User: How does this nanobody sit on its target, a bacterial cysteine-rich CPCC domain-containing protein?

Target: MTLPLRCPCCGYKTLVERAGDEICPVCFWEDDGQDDADADEVWGGPNGNLSLSQARANYRAFGASSERRKPFVRPPIPEELL

Starting design: ELQLVESGGGLVQAGGSLTVSCAASGRPISNFVSGWSRQAPGKERELVAGISISGFTFYADSVKGRFTISRDNAKNTLYLQMNSLKPEDTAMYYCAARRGIPLSRHRGGAELYWGQGTQVTVSG

Backbone model:
């Protein structure tokens, strides 16, 4: 595994560790450790009632994990694309 | 336990500047997502600015370009520099820090800490 790690929501290399409650700067997913196996579950932590599946759909639709988080995000930088 | 104590609030003229500080003790503030929220009378508390564990900063639209959050890990202190202040910025400013343990089906809850608040009043 090559650091940085990919955010499970937007797929860009923004996370220095998984499941550390770190905020992805590109989509504002607050990484509680969810991934494909539990993506449809709502864990109720820093992301509230948002599942990872819904966050992924939101990112594709309007560029952030949720509407409320749109003002806080930025586009990925070149290092995050690789 | 993390303790947060704000300071630096006061009365300032519109267009002026003010820095508020949040001294953390007990644990390193850098282990938390931390930031500032504010609450004006009769309004809901709103997020103003935050800084992630790795140092990513983010701001509410109403303060972008005017406010700057920073964290000094050696002093265990969070700062909010407020420039070009407006009467609408008048509020009680609260420092907050959180670290979530995912609430999977059988896990414990998140940590959330608040300071007591510091009043910022912008006249004019």
């Amino acid at each position: 595994m090559t650091l940085p790690l990919r955010c499970p929501c937007c797929g860009y290399k923004t996370l220095v560790e998984r499941a550390g409650d770190e905020i992805c700067p590109v989509c504002f997913w607050e990484d509680d450790g969810q991934d494909d196996a539990d993506a449809d579950e709502v864990w109720g932590g820093p992301n509230g009632n948002l599942s990872l599946s819904q966050a992924r759909a939101n990112y594709r639709a309007f560029g952030a994990s949720s509407e409320r988080r749109k003002p806080f995000v930025r586009p990925p930088i070149p290092e995050e694309l690789l | 336990e993390l303790q947060l104590v704000e300071s630096g609030g006061g009365l300032v003229q519109a267009g002026g500047s003010l820095t508020v500080s949040c001294a953390a003790s007990g644990r390193p503030i850098s282990n938390f997502v931390s930031g500032w929220s504010r609450q004006a009378p009769g309004k809901e508390r709103e997020l103003v600015a935050g800084i992630s564990i790795s140092g990513f900063t983010f701001y509410a639209d109403s303060v972008k370009g005017r406010f700057t959050i920073s964290r000094d890990n050696a002093k265990n202190t969070l700062y909010l520099q407020m420039n070009s202040l407006k009467p609408e910025d008048t509020a009680m400013y609260y420092c907050a820090a959180r670290r979530g343990i995912p609430l999977s089906r059988h896990r414990g809850g998140a940590e959330l800490y608040w300071g007591q608040g510091t009043q910022v009043t912008v006249s004019g």

Reply: All structures and binding effects here are computed, not measured. Numbering is sequential along each chain and follows no antibody scheme.

The binder's V33 in CDR1 and S52, F56 and F58 in CDR2 gather around target I23. F56 also meets target P25, while F58 meets target F28 and F72. Binder S52, I53 and S54 hydrogen-bond to target E22. From the framework, L47 rests against target F72 and K64 bonds to the backbone of target P71.

In CDR3, R98 and R105 form salt bridges with target E30 and E41, respectively. The G100 backbone bonds to target D21, and P102 lies against target D32 and W43.

Each design is compared with the parent sequence, meaning the best so far.

User: Would a design with F58G and R98S bind better or worse than the parent sequence?

Reply: Far worse, by prediction. F58G removes the CDR2 ring lying against target I23, F28 and F72, while R98S removes the CDR3 charge paired with target E30. The variant cannot be placed reliably. Either loss could matter, and this design cannot separate them.

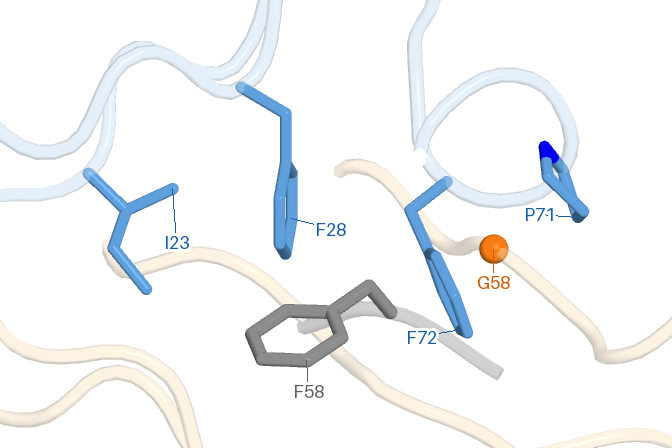
F58G, with the old side chain in gray, the new residue in orange, and target I23, F28, P71 and F72 in blue. The close-ups each come from a single predicted structure, whose polar contacts are dashed; the text follows the consensus of the predictions, so the two can differ.

User: Does S52H make this a weaker binder?

Reply: Yes, it is predicted to be far weaker. The small CDR2 serine bonds to target E22 while fitting against target I23. Histidine yields no trustworthy pose, but a reasonable inference is that its ring needs more room than this spot offers.

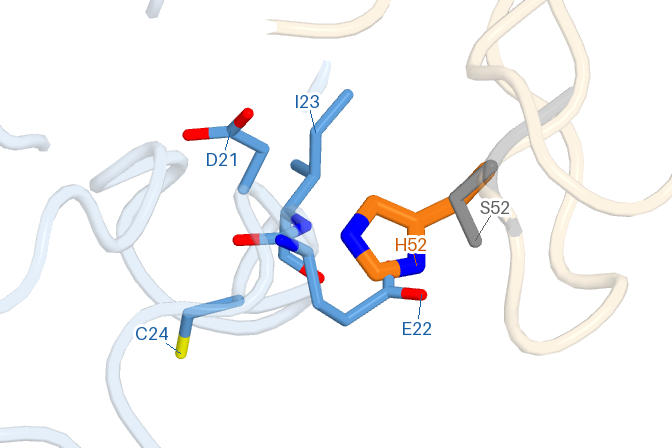
S52H laid onto the parent's pose, with target D21, E22, I23 and C24.

User: Is F56K an improvement over the parent sequence?

Reply: No, it is a large predicted step backward. In CDR2, F56 covers the nonpolar side chains of target I23 and P25. How the lysine variant sits is uncertain, but a flexible, charged side chain is probably a poor replacement for a flat hydrophobic ring.

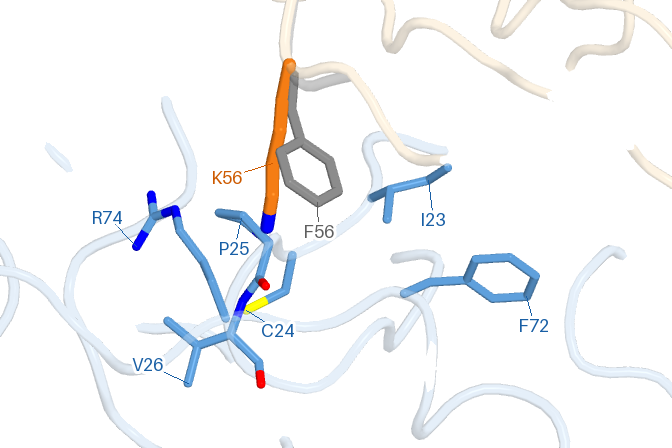
F56K laid onto the parent's pose, with target I23, P25, V26, F72 and R74.

User: Is the V33I version a better binder than the parent sequence?

Reply: No, they are predicted to be on par. Both CDR1 side chains lean on target I23, so the extra carbon seems tolerated without adding much. Binder R105 also picks up contact with target W43, with no evident benefit. The parent keeps valine.

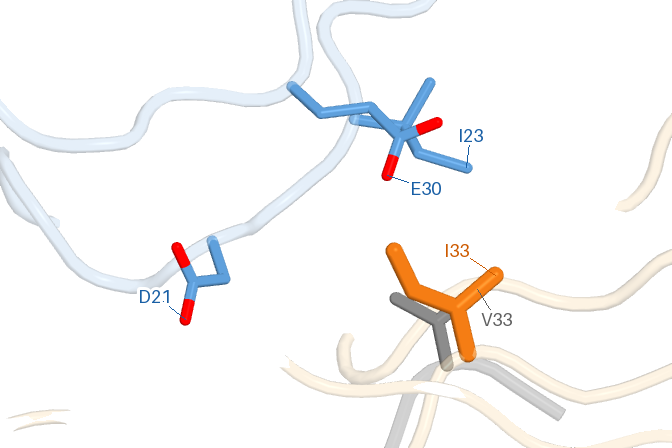
V33I with target D21, I23 and E30.

User: Claim: the S52K design binds better than the parent sequence. Agree or disagree?

Reply: Disagree; its computed binding is far worse. Serine's contacts with target E22 and I23 give way to a model with no dependable placement. Lysine might seem a natural partner for the acidic E22, but as with histidine, size probably matters more.

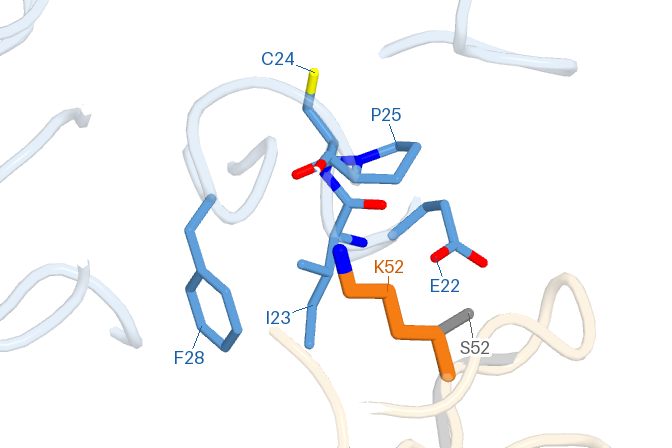
S52K laid onto the parent's pose, with target E22, I23, C24, P25 and F28.

User: Would F58W bind better or worse than the parent sequence?

Reply: Worse, according to the prediction. Phenylalanine fits among target I23, F28 and F72, whereas the tryptophan variant's position is unresolved. Being aromatic is apparently not enough, and the larger ring system may not fit this patch.

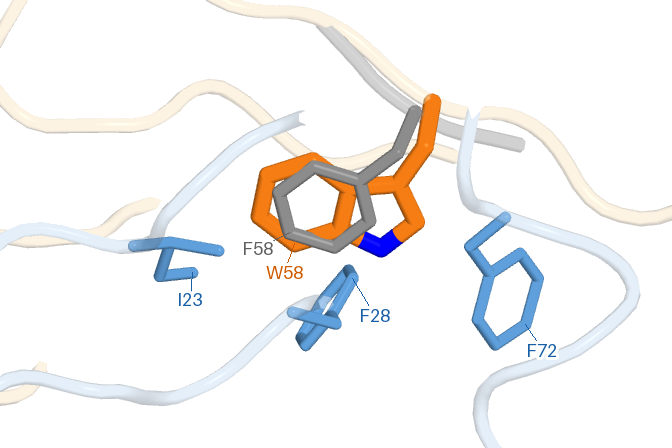
F58W with target I23, F28 and F72.

User: Do I53R and G100R together make this a weaker binder?

Reply: No, a stronger one by prediction, and both substitutions enter the parent sequence. In CDR2, position 53 trades its backbone hydrogen bond to target E22 for a bond to the backbone of target G20. In CDR3, G100 offers only a backbone bond to target D21, whereas R100 lies along target D21, D32 and P46 and forms a salt bridge with D21. A long, positive side chain plausibly suits that acidic patch.

Binder H106 and G108 also gain hydrogen bonds with target W43, and H106 settles against it. Neither substitution can be credited alone.

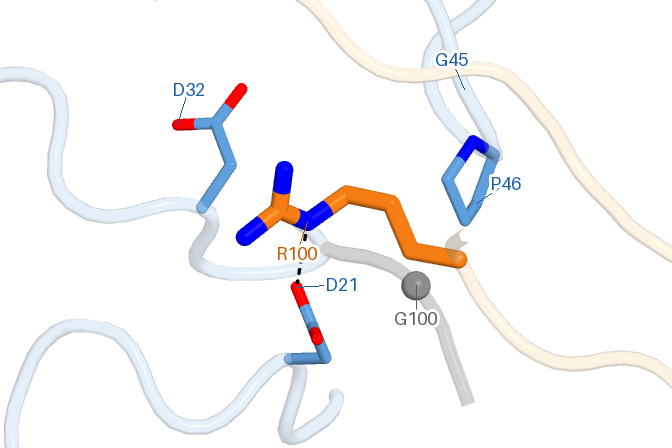
G100R with target D21, D32, G45 and P46.

User: Is G109E an improvement over the parent sequence?

Reply: Yes, a predicted improvement, and it is carried forward. This CDR3 position only grazes target G45, as either glycine or glutamate. Meanwhile, binder R100 loses its salt bridge to target D21, and binder H106 loses its backbone bond to target W43. The contacts do not explain the gain.

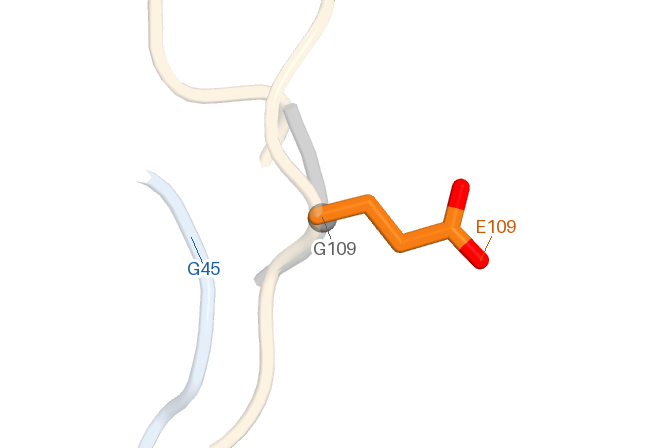
G109E with target G45.

User: Is the G108S version a better binder than the parent sequence?

Reply: Yes, it is modelled as the better binder and becomes the parent. Both residues make backbone-to-backbone hydrogen bonds with target W43 and G45, and the salt bridge from binder R100 to target D21 returns. Serine is less flexible than glycine, so it may steady CDR3 in a shape that suits these contacts.

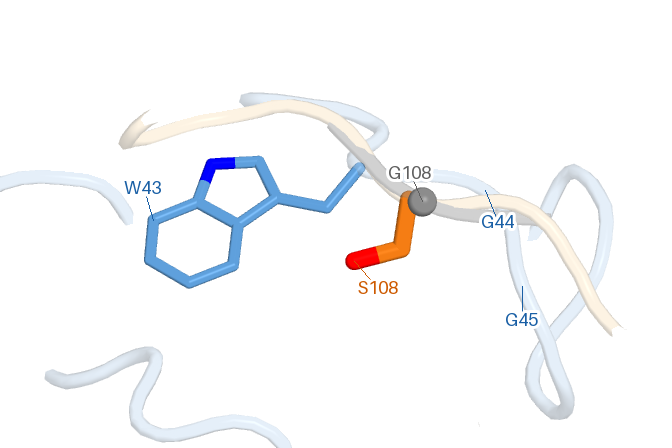
G108S with target W43, G44 and G45.

User: Claim: the A110V design binds better than the parent sequence. Agree or disagree?

Reply: Agree, it is expected to bind better, and the parent takes on V110. Alanine at this CDR3 position touches target G45, while valine also reaches target P46. Covering that nonpolar proline ring is a plausible source of the gain. Elsewhere, binder F56 adds contact with target F28.

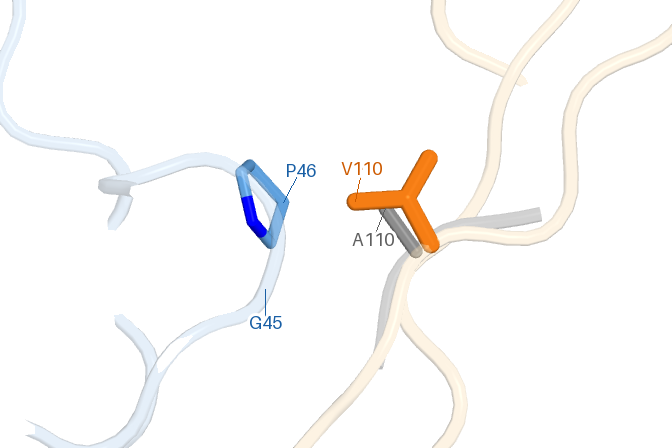
A110V with target G45 and P46.

User: Would S52I bind better or worse than the parent sequence?

Reply: Far worse, by prediction. In the current parent, S52 simply rests against target I23. Isoleucine touches both target E22 and I23, but binder F56 and F58 lose their hold on I23, and F56 exchanges target F28 for R74. The bulkier residue appears to push its aromatic neighbours out of place.

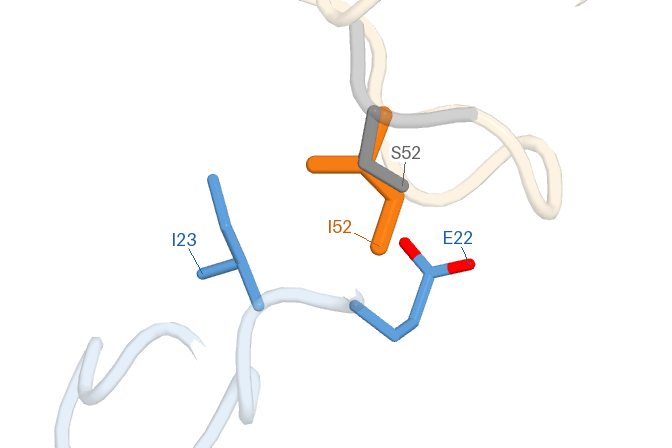
S52I with target E22 and I23.

User: Does H106R make this a weaker binder?

Reply: No, predicted binding is about the same, so H106 stays. This CDR3 histidine hydrogen-bonds to target E41 and lies against target W43. Arginine touches both and forms a salt bridge with E41. That charge pair may merely replace an adequate hydrogen bond, at the cost of ordering a longer side chain.

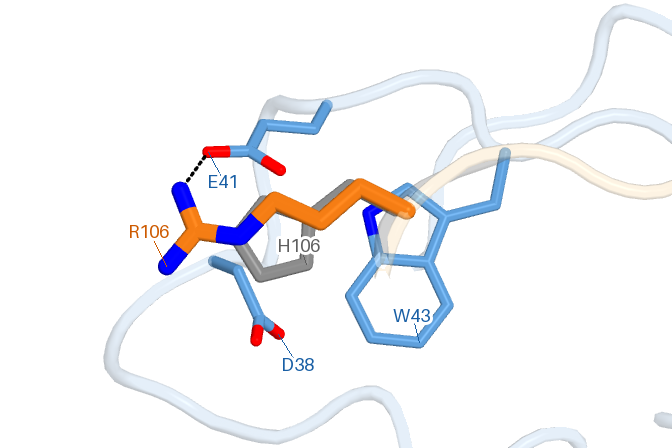
H106R with target D38, E41 and W43.

User: Is F58M an improvement over the parent sequence?

Reply: No, it is a computed step backward. Methionine reaches the same target residues, I23, F28 and F72, although binder F56 loses touch with F28. A flexible chain probably fills this patch, and supports the neighbouring ring, less well than phenylalanine.

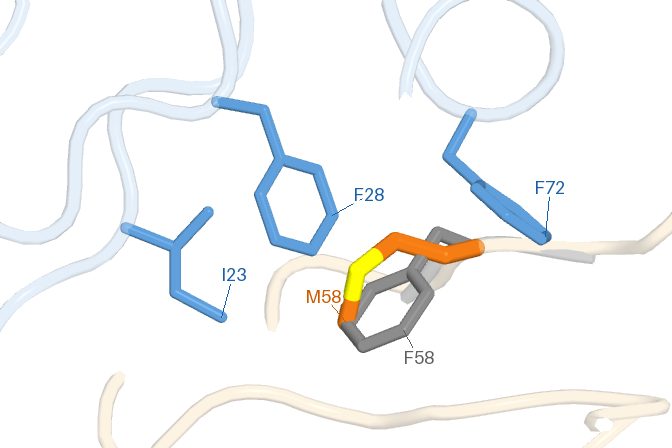
F58M with target I23, F28 and F72.

User: Is the S52T version a better binder than the parent sequence?

Reply: No, it is predicted to be a poorer one. Threonine keeps serine's contact with target I23, but binder F56 and F58 both come away from I23, and F56 also leaves target F28. The pattern resembles that of isoleucine, with a smaller penalty, suggesting that even an added methyl group crowds this site.

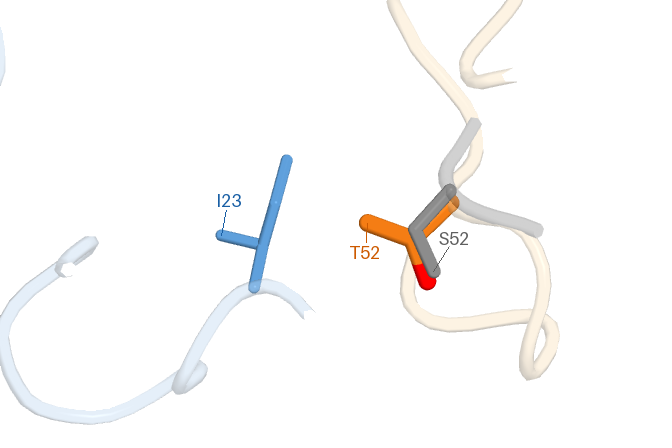
S52T with target I23.

User: Claim: the R107S design binds better than the parent sequence. Agree or disagree?

Reply: Disagree; modelled binding is about equal, and R107 remains. Arginine and serine each only brush target W43, so this CDR3 side chain seems to contribute little through either length or charge.

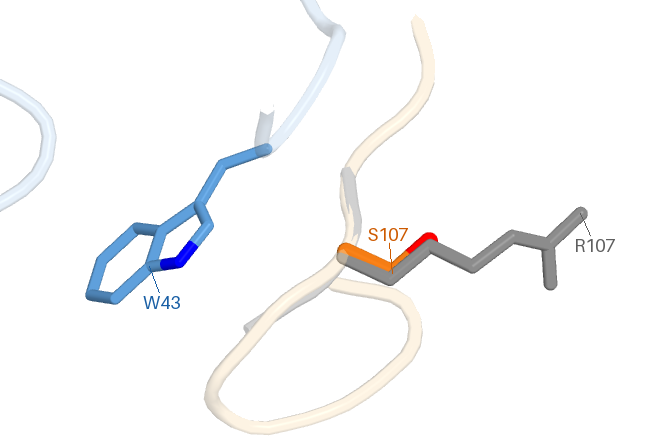
R107S with target W43.

User: Would R98K bind better or worse than the parent sequence?

Reply: Worse, in the prediction. Both CDR3 residues form a salt bridge with target E30 while sitting near the positive charge of target R69, so the contacts alone do not account for the difference. Arginine's longer reach and flat charged group may give better geometry.

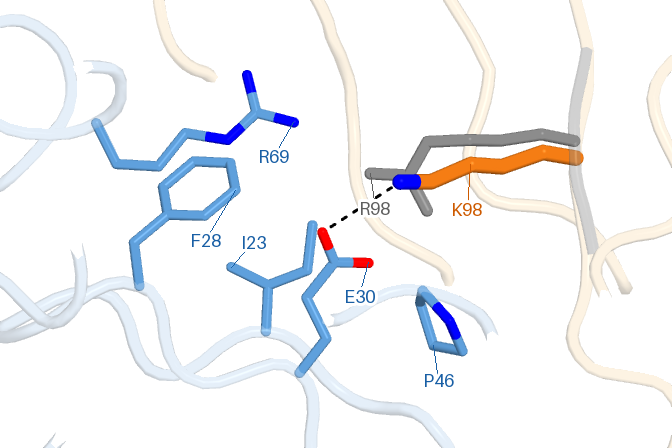
R98K with target I23, F28, E30, P46 and R69.

User: Which design is best overall?

Reply: The one carrying I53R, G100R, G108S, G109E and A110V. It is predicted to bind far better than the starting design, with a confidently modelled interface.

Final design: ELQLVESGGGLVQAGGSLTVSCAASGRPISNFVSGWSRQAPGKERELVAGISRSGFTFYADSVKGRFTISRDNAKNTLYLQMNSLKPEDTAMYYCAARRRIPLSRHRSEVELYWGQGTQVTVSG

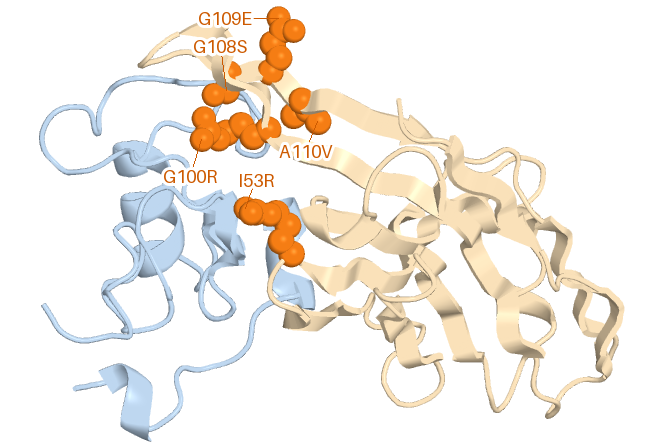
The whole final complex, with the target in pale blue, the binder in pale orange and side chains that differ from the start as orange spheres.

User: What does this target want from a binder?

Reply: The predictions favor close hydrophobic packing over target I23, P25, F28 and F72, with phenylalanines at binder positions 56 and 58, flanked by V33 and L47. Binder position 52 does best as a small serine, since every larger replacement tried fares worse.

Around that patch, they favor arginine at binder position 98, facing target E30. Arginines at 53 and 100, assessed only as a pair, reach the backbone of target G20 and the acidic D21 and D32. Further along CDR3, S108 pairs with the backbone of target W43 and G45, and the nonpolar V110 covers target G45 and P46. Binder E109 is favored for reasons that remain unclear, while V33I, H106R and R107S are tolerated.

The predictions argue against added bulk at binder position 52, lysine at 56, and even the seemingly conservative F58W, F58M and R98K. At positions 58 and 98, side-chain shape appears to matter as well as chemical class.